The target is a relaxase/mobilization nuclease domain-containing protein from Bacteroidota.

Target sequence: MVAVIHTSSRLRSVLHYNENKLEQGQAECISAINYPKDADALSFNQKLNRIQRQLALNKRTKVNTVHVSLNFDPSEKLSKEQLAEISKAYLKGIGFEKQPALIYEHRDAGHPHVHIVTTNIKADGSRISLHNLGKNQSEKTRKEIEIDFGLVKAQDRKAQ

Starting minibinder sequence: MTFDFGLTEEQYQEVVRFLETIDMDDYDVEDLVDFLGIFITSNYNKTLSREQLREILRRFLNR

Backbone model:
Amino acid sequence: MVAVIHTSSRLRSVLHYNENKLEQGQAECISAINYPKDADALSFNQKLNRIQRQLALNKRTKVNTVHVSLNFDPSEKLSKEQLAEISKAYLKGIGFEKQPALIYEHRDAGHPHVHIVTTNIKADGSRISLHNLGKNQSEKTRKEIEIDFGLVKAQDRKAQ
Amino acid sequence: MTFDFGLTEEQYQEVVRFLETIDMDDYDVEDLVDFLGIFITSNYNKTLSREQLREILRRFLNR
Repeated sequence: MVAVIHTSSRLRSVLHYNENKLEQGQAECISAINYPKDADALSFNQKLNRIQRQLALNKRTKVNTVHVSLNFDPSEKLSKEQLAEISKAYLKGIGFEKQPALIYEHRDAGHPHVHIVTTNIKADGSRISLHNLGKNQSEKTRKEIEIDFGLVKAQDRKAQ
Repeated sequence: MTFDFGLTEEQYQEVVRFLETIDMDDYDVEDLVDFLGIFITSNYNKTLSREQLREILRRFLNR
């Protein structure tokens, strides 16, 4: 499994990337973590507003939107339920367990890729530091997930 | 055009084709920077800075 992080100050644009692919039939929102409804019952505005309300609790932090791509080896056959479970484990491992998050399965490359949209702003208005997140906690977490879920290790595959 | 941001010439041409699929009337420059950033992280397992992404976009818009 390879995990790559994109950060932004613009939640709406990051959400639009994923929702545009959903509208084109190239993606599905498979989970809504810490949301009041299941992913299939949420409108675009309901998806946006939950994360927007939380990131607005901290007006000092400019980079307040986190996008994660989880890329799996083509040999791996993972159900939506397994992809959602892996994504929840990833978020927990990087300290985002309590964060509102949307999980999308993308199918535009002939193998499922998972995209996660979330915020580093906590419910108390404090922030989770993004400093070296990809280099430290993300790398530690993806290695633990590879073991726990029996995935192909990133070091055992060529760059995609 | 050849990039030195760790992209191959072939990867740059894929980026150009991706950007050509976007209806530019619907989005501002900063939206496009985010779309490009997500596209590159997802397809090439690379994280570029926003300044690097703006430079790629600037070159695309001026071609």

All structures and outcomes here are computed rather than measured, with each effect drawn from a comparison of predicted interfaces.

What does N43→H + K46→M do to the starting binder?

N43, in helix 2, has no steady target contact, while loop residue K46 grazes target V4. The design outperforms the start in silico and becomes the working design. H43 hydrogen-bonds to the backbone of target D108 and rests against A109, and binder S42 gains contacts with target H111 and H115. M46 still only grazes V4, so histidine's reach is the likelier cause, though neither mutation is tested alone.

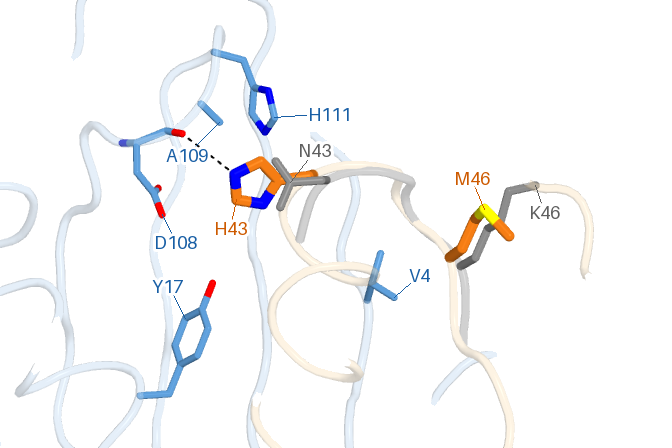
N43→H + K46→M is shown near target V4, Y17, D108, A109 and H111, with old side chains gray, new ones orange and target residues blue. Dashes in these pictures mark polar contacts in a single prediction; a bond that most other predictions lack is treated as absent in the text.

How does T47→E + L53→F fare?

Loop residue T47 hydrogen-bonds to the backbone of target I5, and L53, in helix 3, brushes target H6. The prediction is essentially unchanged, so the working design stays. Neither new residue makes steady contact, and binder S42 and H43 lose hydrogen bonds. The contacts do not explain why this costs so little.

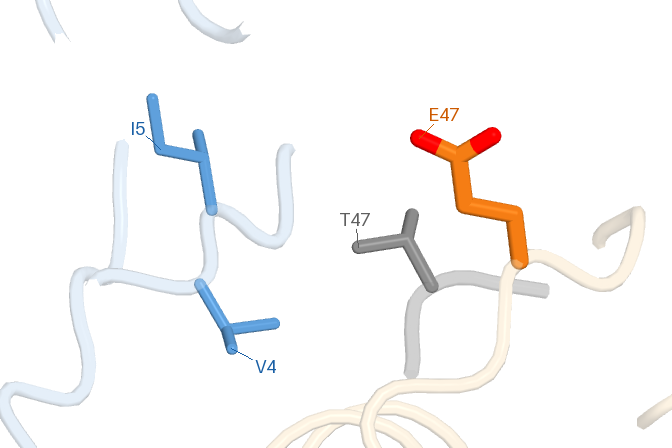
T47→E is shown beside target V4 and I5.

What happens with I38→Y + N45→D?

I38, in helix 2, nestles among target H6, V14, Y17 and H67. Loop residue N45 touches target V2 and hydrogen-bonds to N71. The result is a large predicted loss, and the pair is dropped. The binder sits differently, with Y38 skimming target N34 and K88 and D45 lacking a steady partner. Tyrosine may be too large or polar for the original pocket, though the new charge at 45 could also matter.

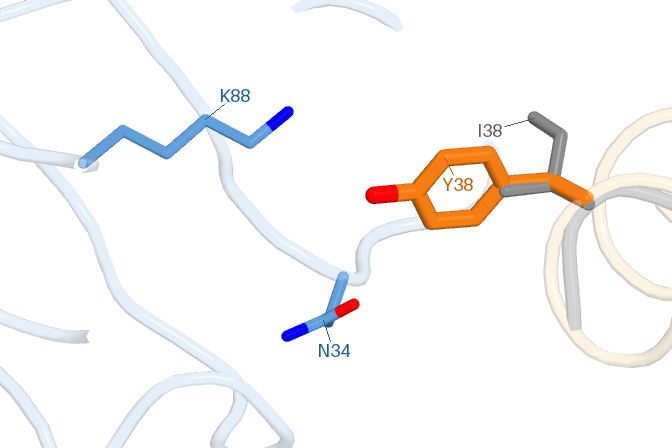
I38→Y appears near target N34 and K88, with the working design overlaid on this design's pose.

And with I38→L + N45→S?

The starting contacts are the same: I38 in its pocket, N45 against target V2 and N71. This pair brings a predicted gain and enters the working design. L38 touches the same pocket residues, and S45 keeps the bond to target N71. Leucine's different branching may fit better, or the small serine may bond more comfortably, but the contacts do not settle it.

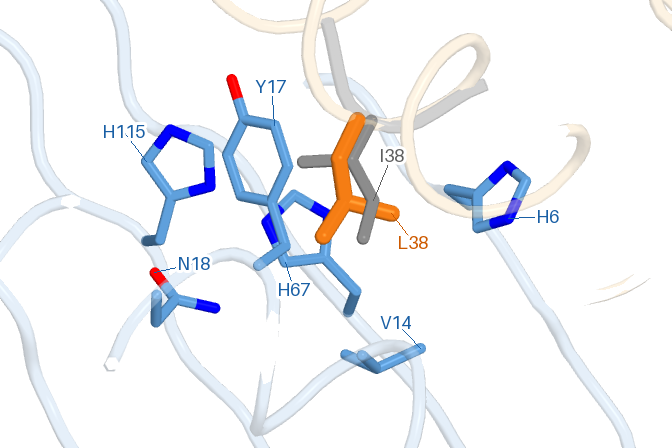
I38→L is shown among target H6, V14, Y17, N18, H67 and H115.

What comes of F18→V + D34→E?

F18, in helix 1, leans on target Y17, and D34, in helix 2, hydrogen-bonds to target H6, S8 and S13. The design underperforms heavily in silico and is set aside. In its altered pose, E34 has no steady contact and V18 just reaches target R50 and A123. Glutamate keeps the charge but may be too long for those hydrogen bonds, and losing the ring at 18 may contribute.

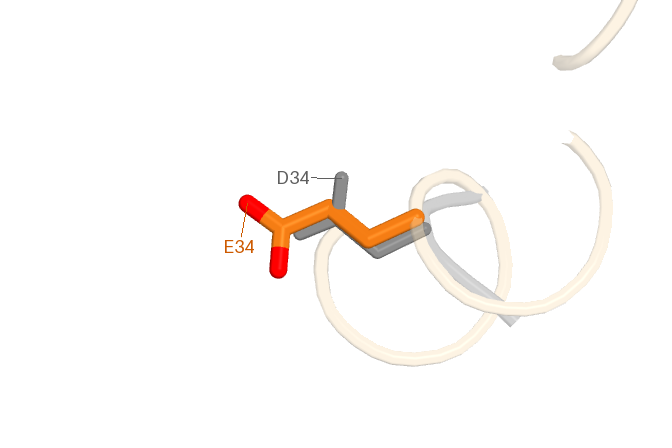
D34→E is shown with the working design overlaid on this design's pose and no target residue near enough to draw.

How does the binder respond to E30→A + R50→M?

E30, in helix 2, lies against target R10, while binder R50, in helix 3, lightly touches target H6, T7 and S8. A large predicted loss follows, and neither mutation is kept. A30 still meets R10, but M50 has no steady contact. Binder D31, D34 and T41 also lose contacts with target S13, H6 and N71, respectively. Removing an acid beside an arginine may hurt, or R50 may help position helix 2.

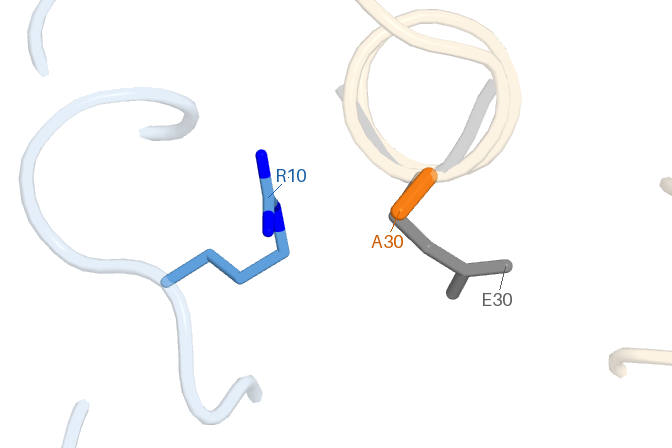
E30→A is shown beside target R10.

What is the effect of V15→I + T41→A + S42→G?

V15, in helix 1, has no steady target contact. In helix 2, T41 touches target V4 and N71, while S42 hydrogen-bonds to target N71, H111 and H115. This design outperforms the working design in silico and replaces it. A41 keeps its packing on V4 and its backbone hydrogen bond to N71, G42 keeps only a backbone bond to H111, and I15 stays out of contact. Smaller residues may let the helix settle more easily, though no single mutation can be credited.

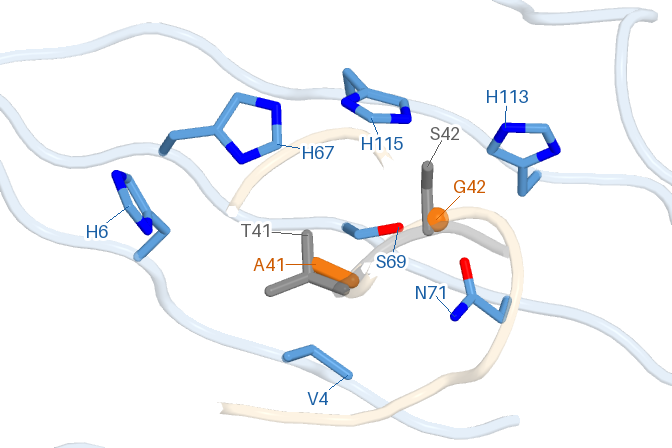
S42→G + T41→A is shown with target V4, H6, H67, S69, N71, H113 and H115.

Where does F18→Y + D25→S + Y44→F lead?

F18 rests on target Y17, whereas loop residue D25 and helix 2 residue Y44 have no steady target partners. The design comes out about level in silico and is not adopted. Y18 still meets Y17 and the others remain uninvolved, suggesting that either aromatic ring serves at 18.

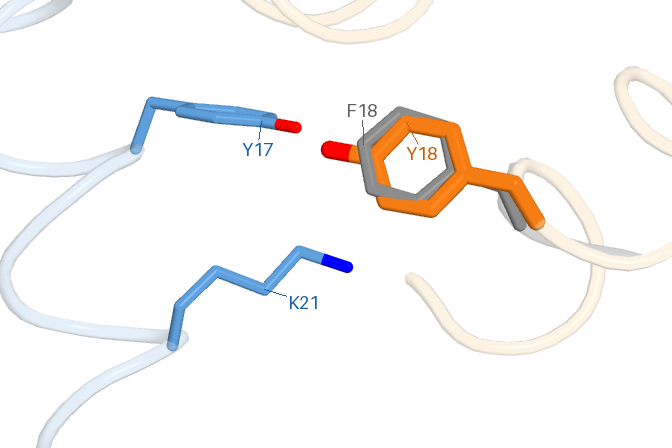
F18→Y is shown near target Y17 and K21.

What about E30→K + F35→I + L53→V?

E30 touches target R10, F35 in helix 2 spreads across target S13, H16 and Y17, and L53 grazes target H6. The predicted loss is large, so the working design stands. I35 reaches only Y17, K30 still lies against R10, and V53 has no steady contact. Lost aromatic coverage and neighboring positive charges are both plausible causes.

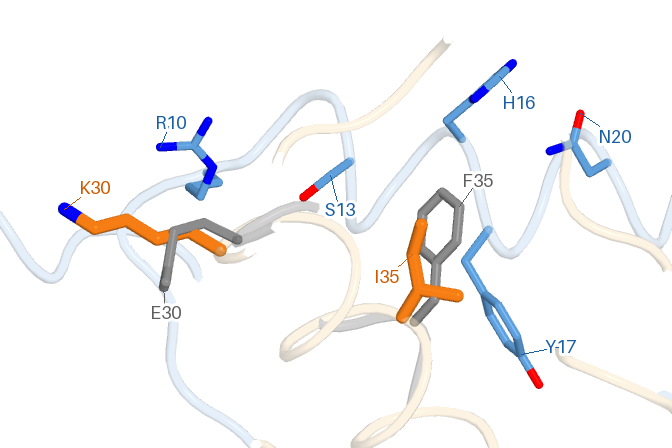
F35→I + E30→K is shown with target R10, S13, H16, Y17 and N20.

How does F18→Y + T47→K compare?

F18 sits against target Y17, and T47 now only brushes target V4 and I5. No clear predicted gain or loss emerges, and the pair is left out. Y18 preserves the ring contact, while K47 lies along target I5 and hydrogen-bonds to its backbone. Together with the glutamate result, this suggests that contacts from position 47 matter little.

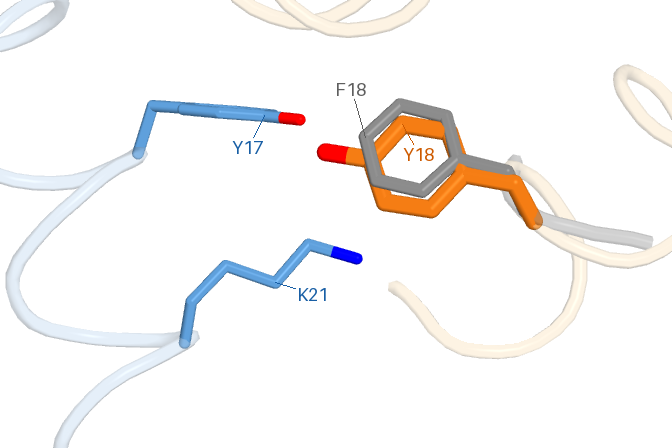
F18→Y is drawn alongside target Y17 and K21.

What does I22→V + M24→F do?

Both are loop residues without steady target contact. The prediction holds about even, and the working design is retained. Neither replacement engages the target, which probably explains the indifference.

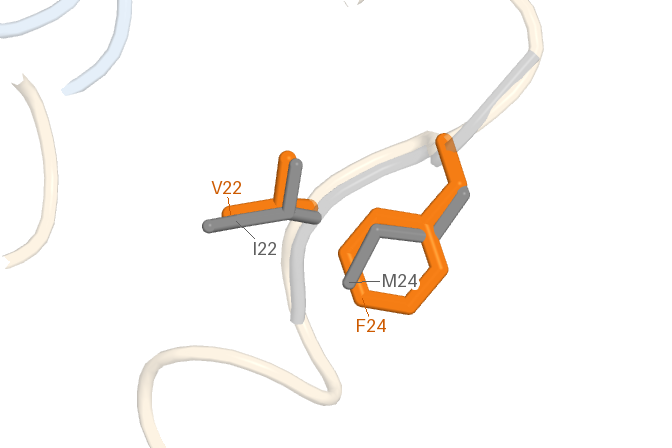
I22→V + M24→F is shown with no target residue close enough to draw.

What follows from T21→S + V29→L?

Neither T21, in helix 1, nor V29, in helix 2, consistently touches the target. The design performs much like the working design in silico and is not carried forward. The new residues also stay clear, and an added contact between binder D34 and target V14 brings no apparent benefit.

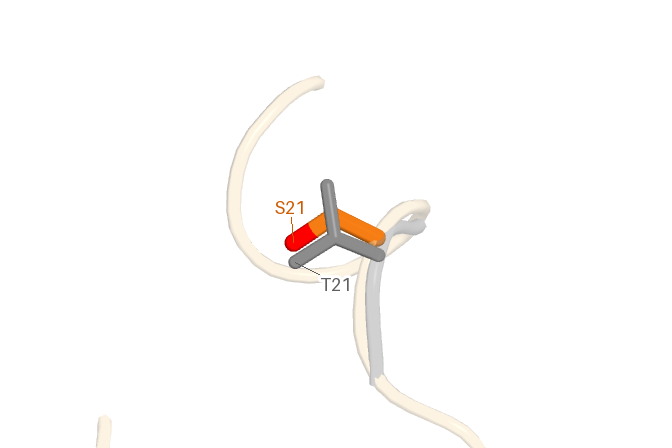
T21→S is shown with no target residue within drawing distance.

How does E30→S + H43→R turn out?

E30 lies against target R10, while H43 hydrogen-bonds to target D108 and touches A109. The design underperforms by a wide margin in silico and is discarded. The pose changes, leaving S30 without steady contact and R43 against the like-charged target K98. Disturbing both ends of helix 2 may unseat it, though each mutation's share is unknown.

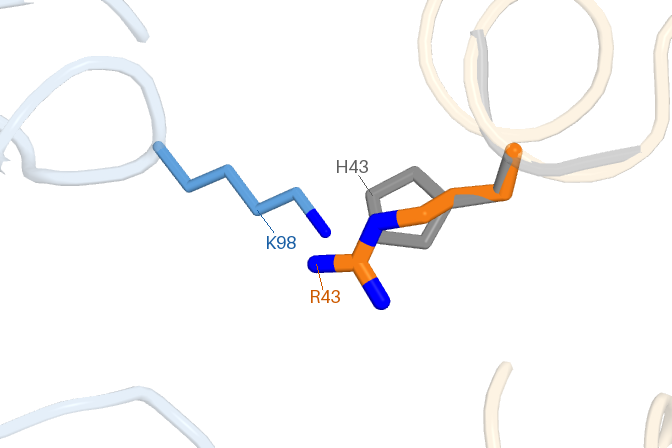
H43→R appears near target K98, with the working design overlaid on this design's pose.

What happens under D31→R + S45→L?

D31, in helix 2, forms a salt bridge with target R10 and touches S13. S45 meets target V2 and hydrogen-bonds to N71. The pair is dropped after a large predicted loss. The binder cannot be placed reliably, so its new contacts are unknown. Arginine would be expected to repel R10, and leucine's side chain cannot hydrogen-bond.

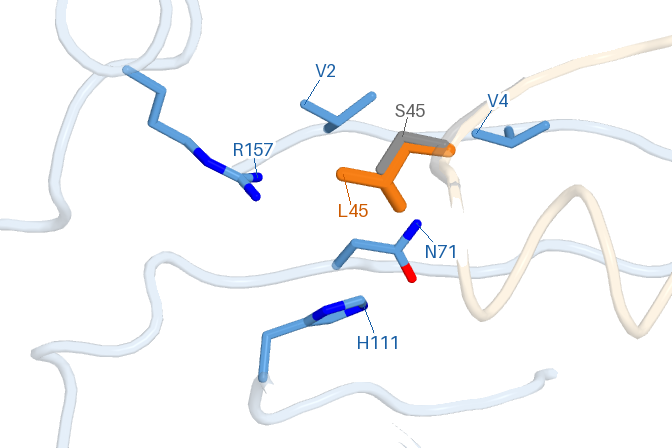
S45→L is overlaid on the working design's pose, near target V2, V4, N71, H111 and R157.

And what of D31→T + L38→F?

D31 pairs with the charge of target R10, and L38 sits among target H6, V14, Y17 and H67. This design underperforms in silico and is not kept. T31 trades the salt bridge for a hydrogen bond, F38 touches the same pocket residues, and binder F18 gains contact with target K21. The lost charge pairing, a crowded pocket or both may be responsible.

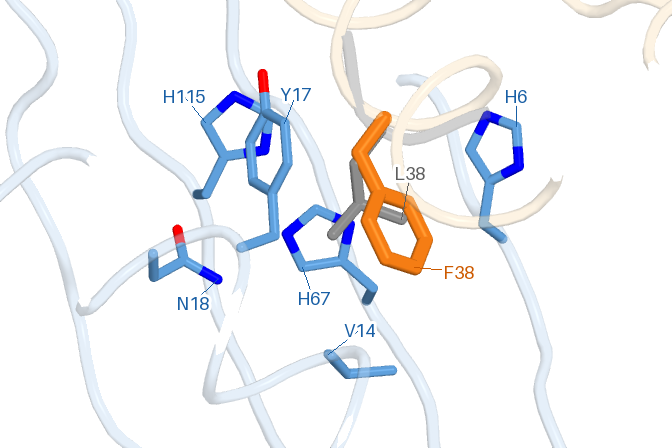
L38→F is shown among target H6, V14, Y17, N18, H67 and H115.

What results from A41→N + G42→L?

A41 touches target V4 and makes a backbone hydrogen bond to N71, and G42 makes one to target H111. The predicted loss is severe, and the working design remains. No dependable pose emerges, but larger side chains plausibly obstruct the helix's close approach.

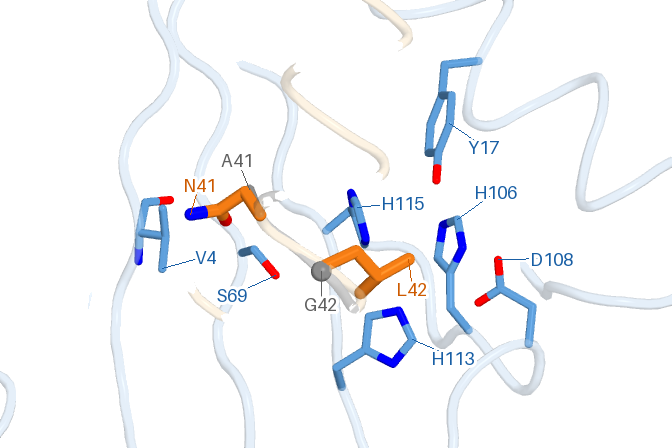
G42→L + A41→N is overlaid on the working design's pose, near target V4, Y17, S69, H106, D108, H113 and H115.

Which design is best overall?

It carries V15→I + I38→L + T41→A + S42→G + N43→H + N45→S + K46→M. It far outperforms the start in silico, and its interface is confidently predicted.

Final sequence: MTFDFGLTEEQYQEIVRFLETIDMDDYDVEDLVDFLGLFIAGHYSMTLSREQLREILRRFLNR

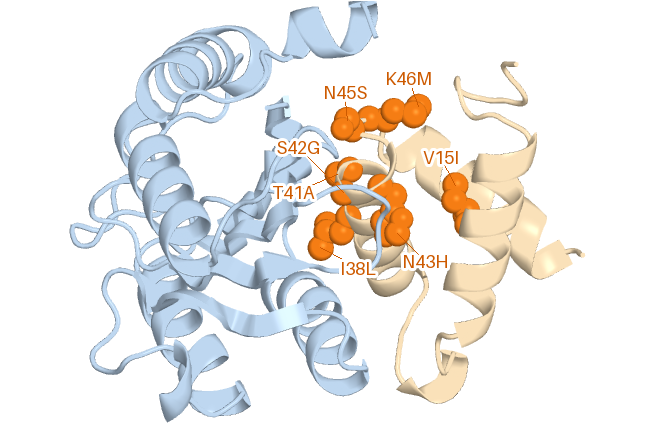
The final complex shows the target in pale blue and the binder in pale orange, with side chains that differ from the start as orange spheres.

What does this target want from a binder?

The predictions favor an interface carried by helix 2, although mutations come in groups and single-position preferences are inferences. Acidic binder residues D28, E30 and D31 gather around target R10, and the short D34 hydrogen-bonds to target H6, S8 and S13. Aromatic rings at binder positions 18, 35 and 39 meet target Y17, while leucine at 38 suits the pocket lined by target H6, V14, Y17 and H67. Farther along, the favored binder has very small residues at 41 and 42, histidine at 43 against target D108 and A109, and a small polar residue at 45 for target N71.

The predictions disfavor designs that remove or reverse the charges at binder positions 30 and 31, lengthen 34, strip the rings from 18 or 35, put a ring at 38, or add bulk at 41 and 42. Designs with arginine at 43, or aspartate or leucine at 45, also fare poorly. The mutations tried at 21, 22, 24, 25, 29, 44 and 47 make little predicted difference.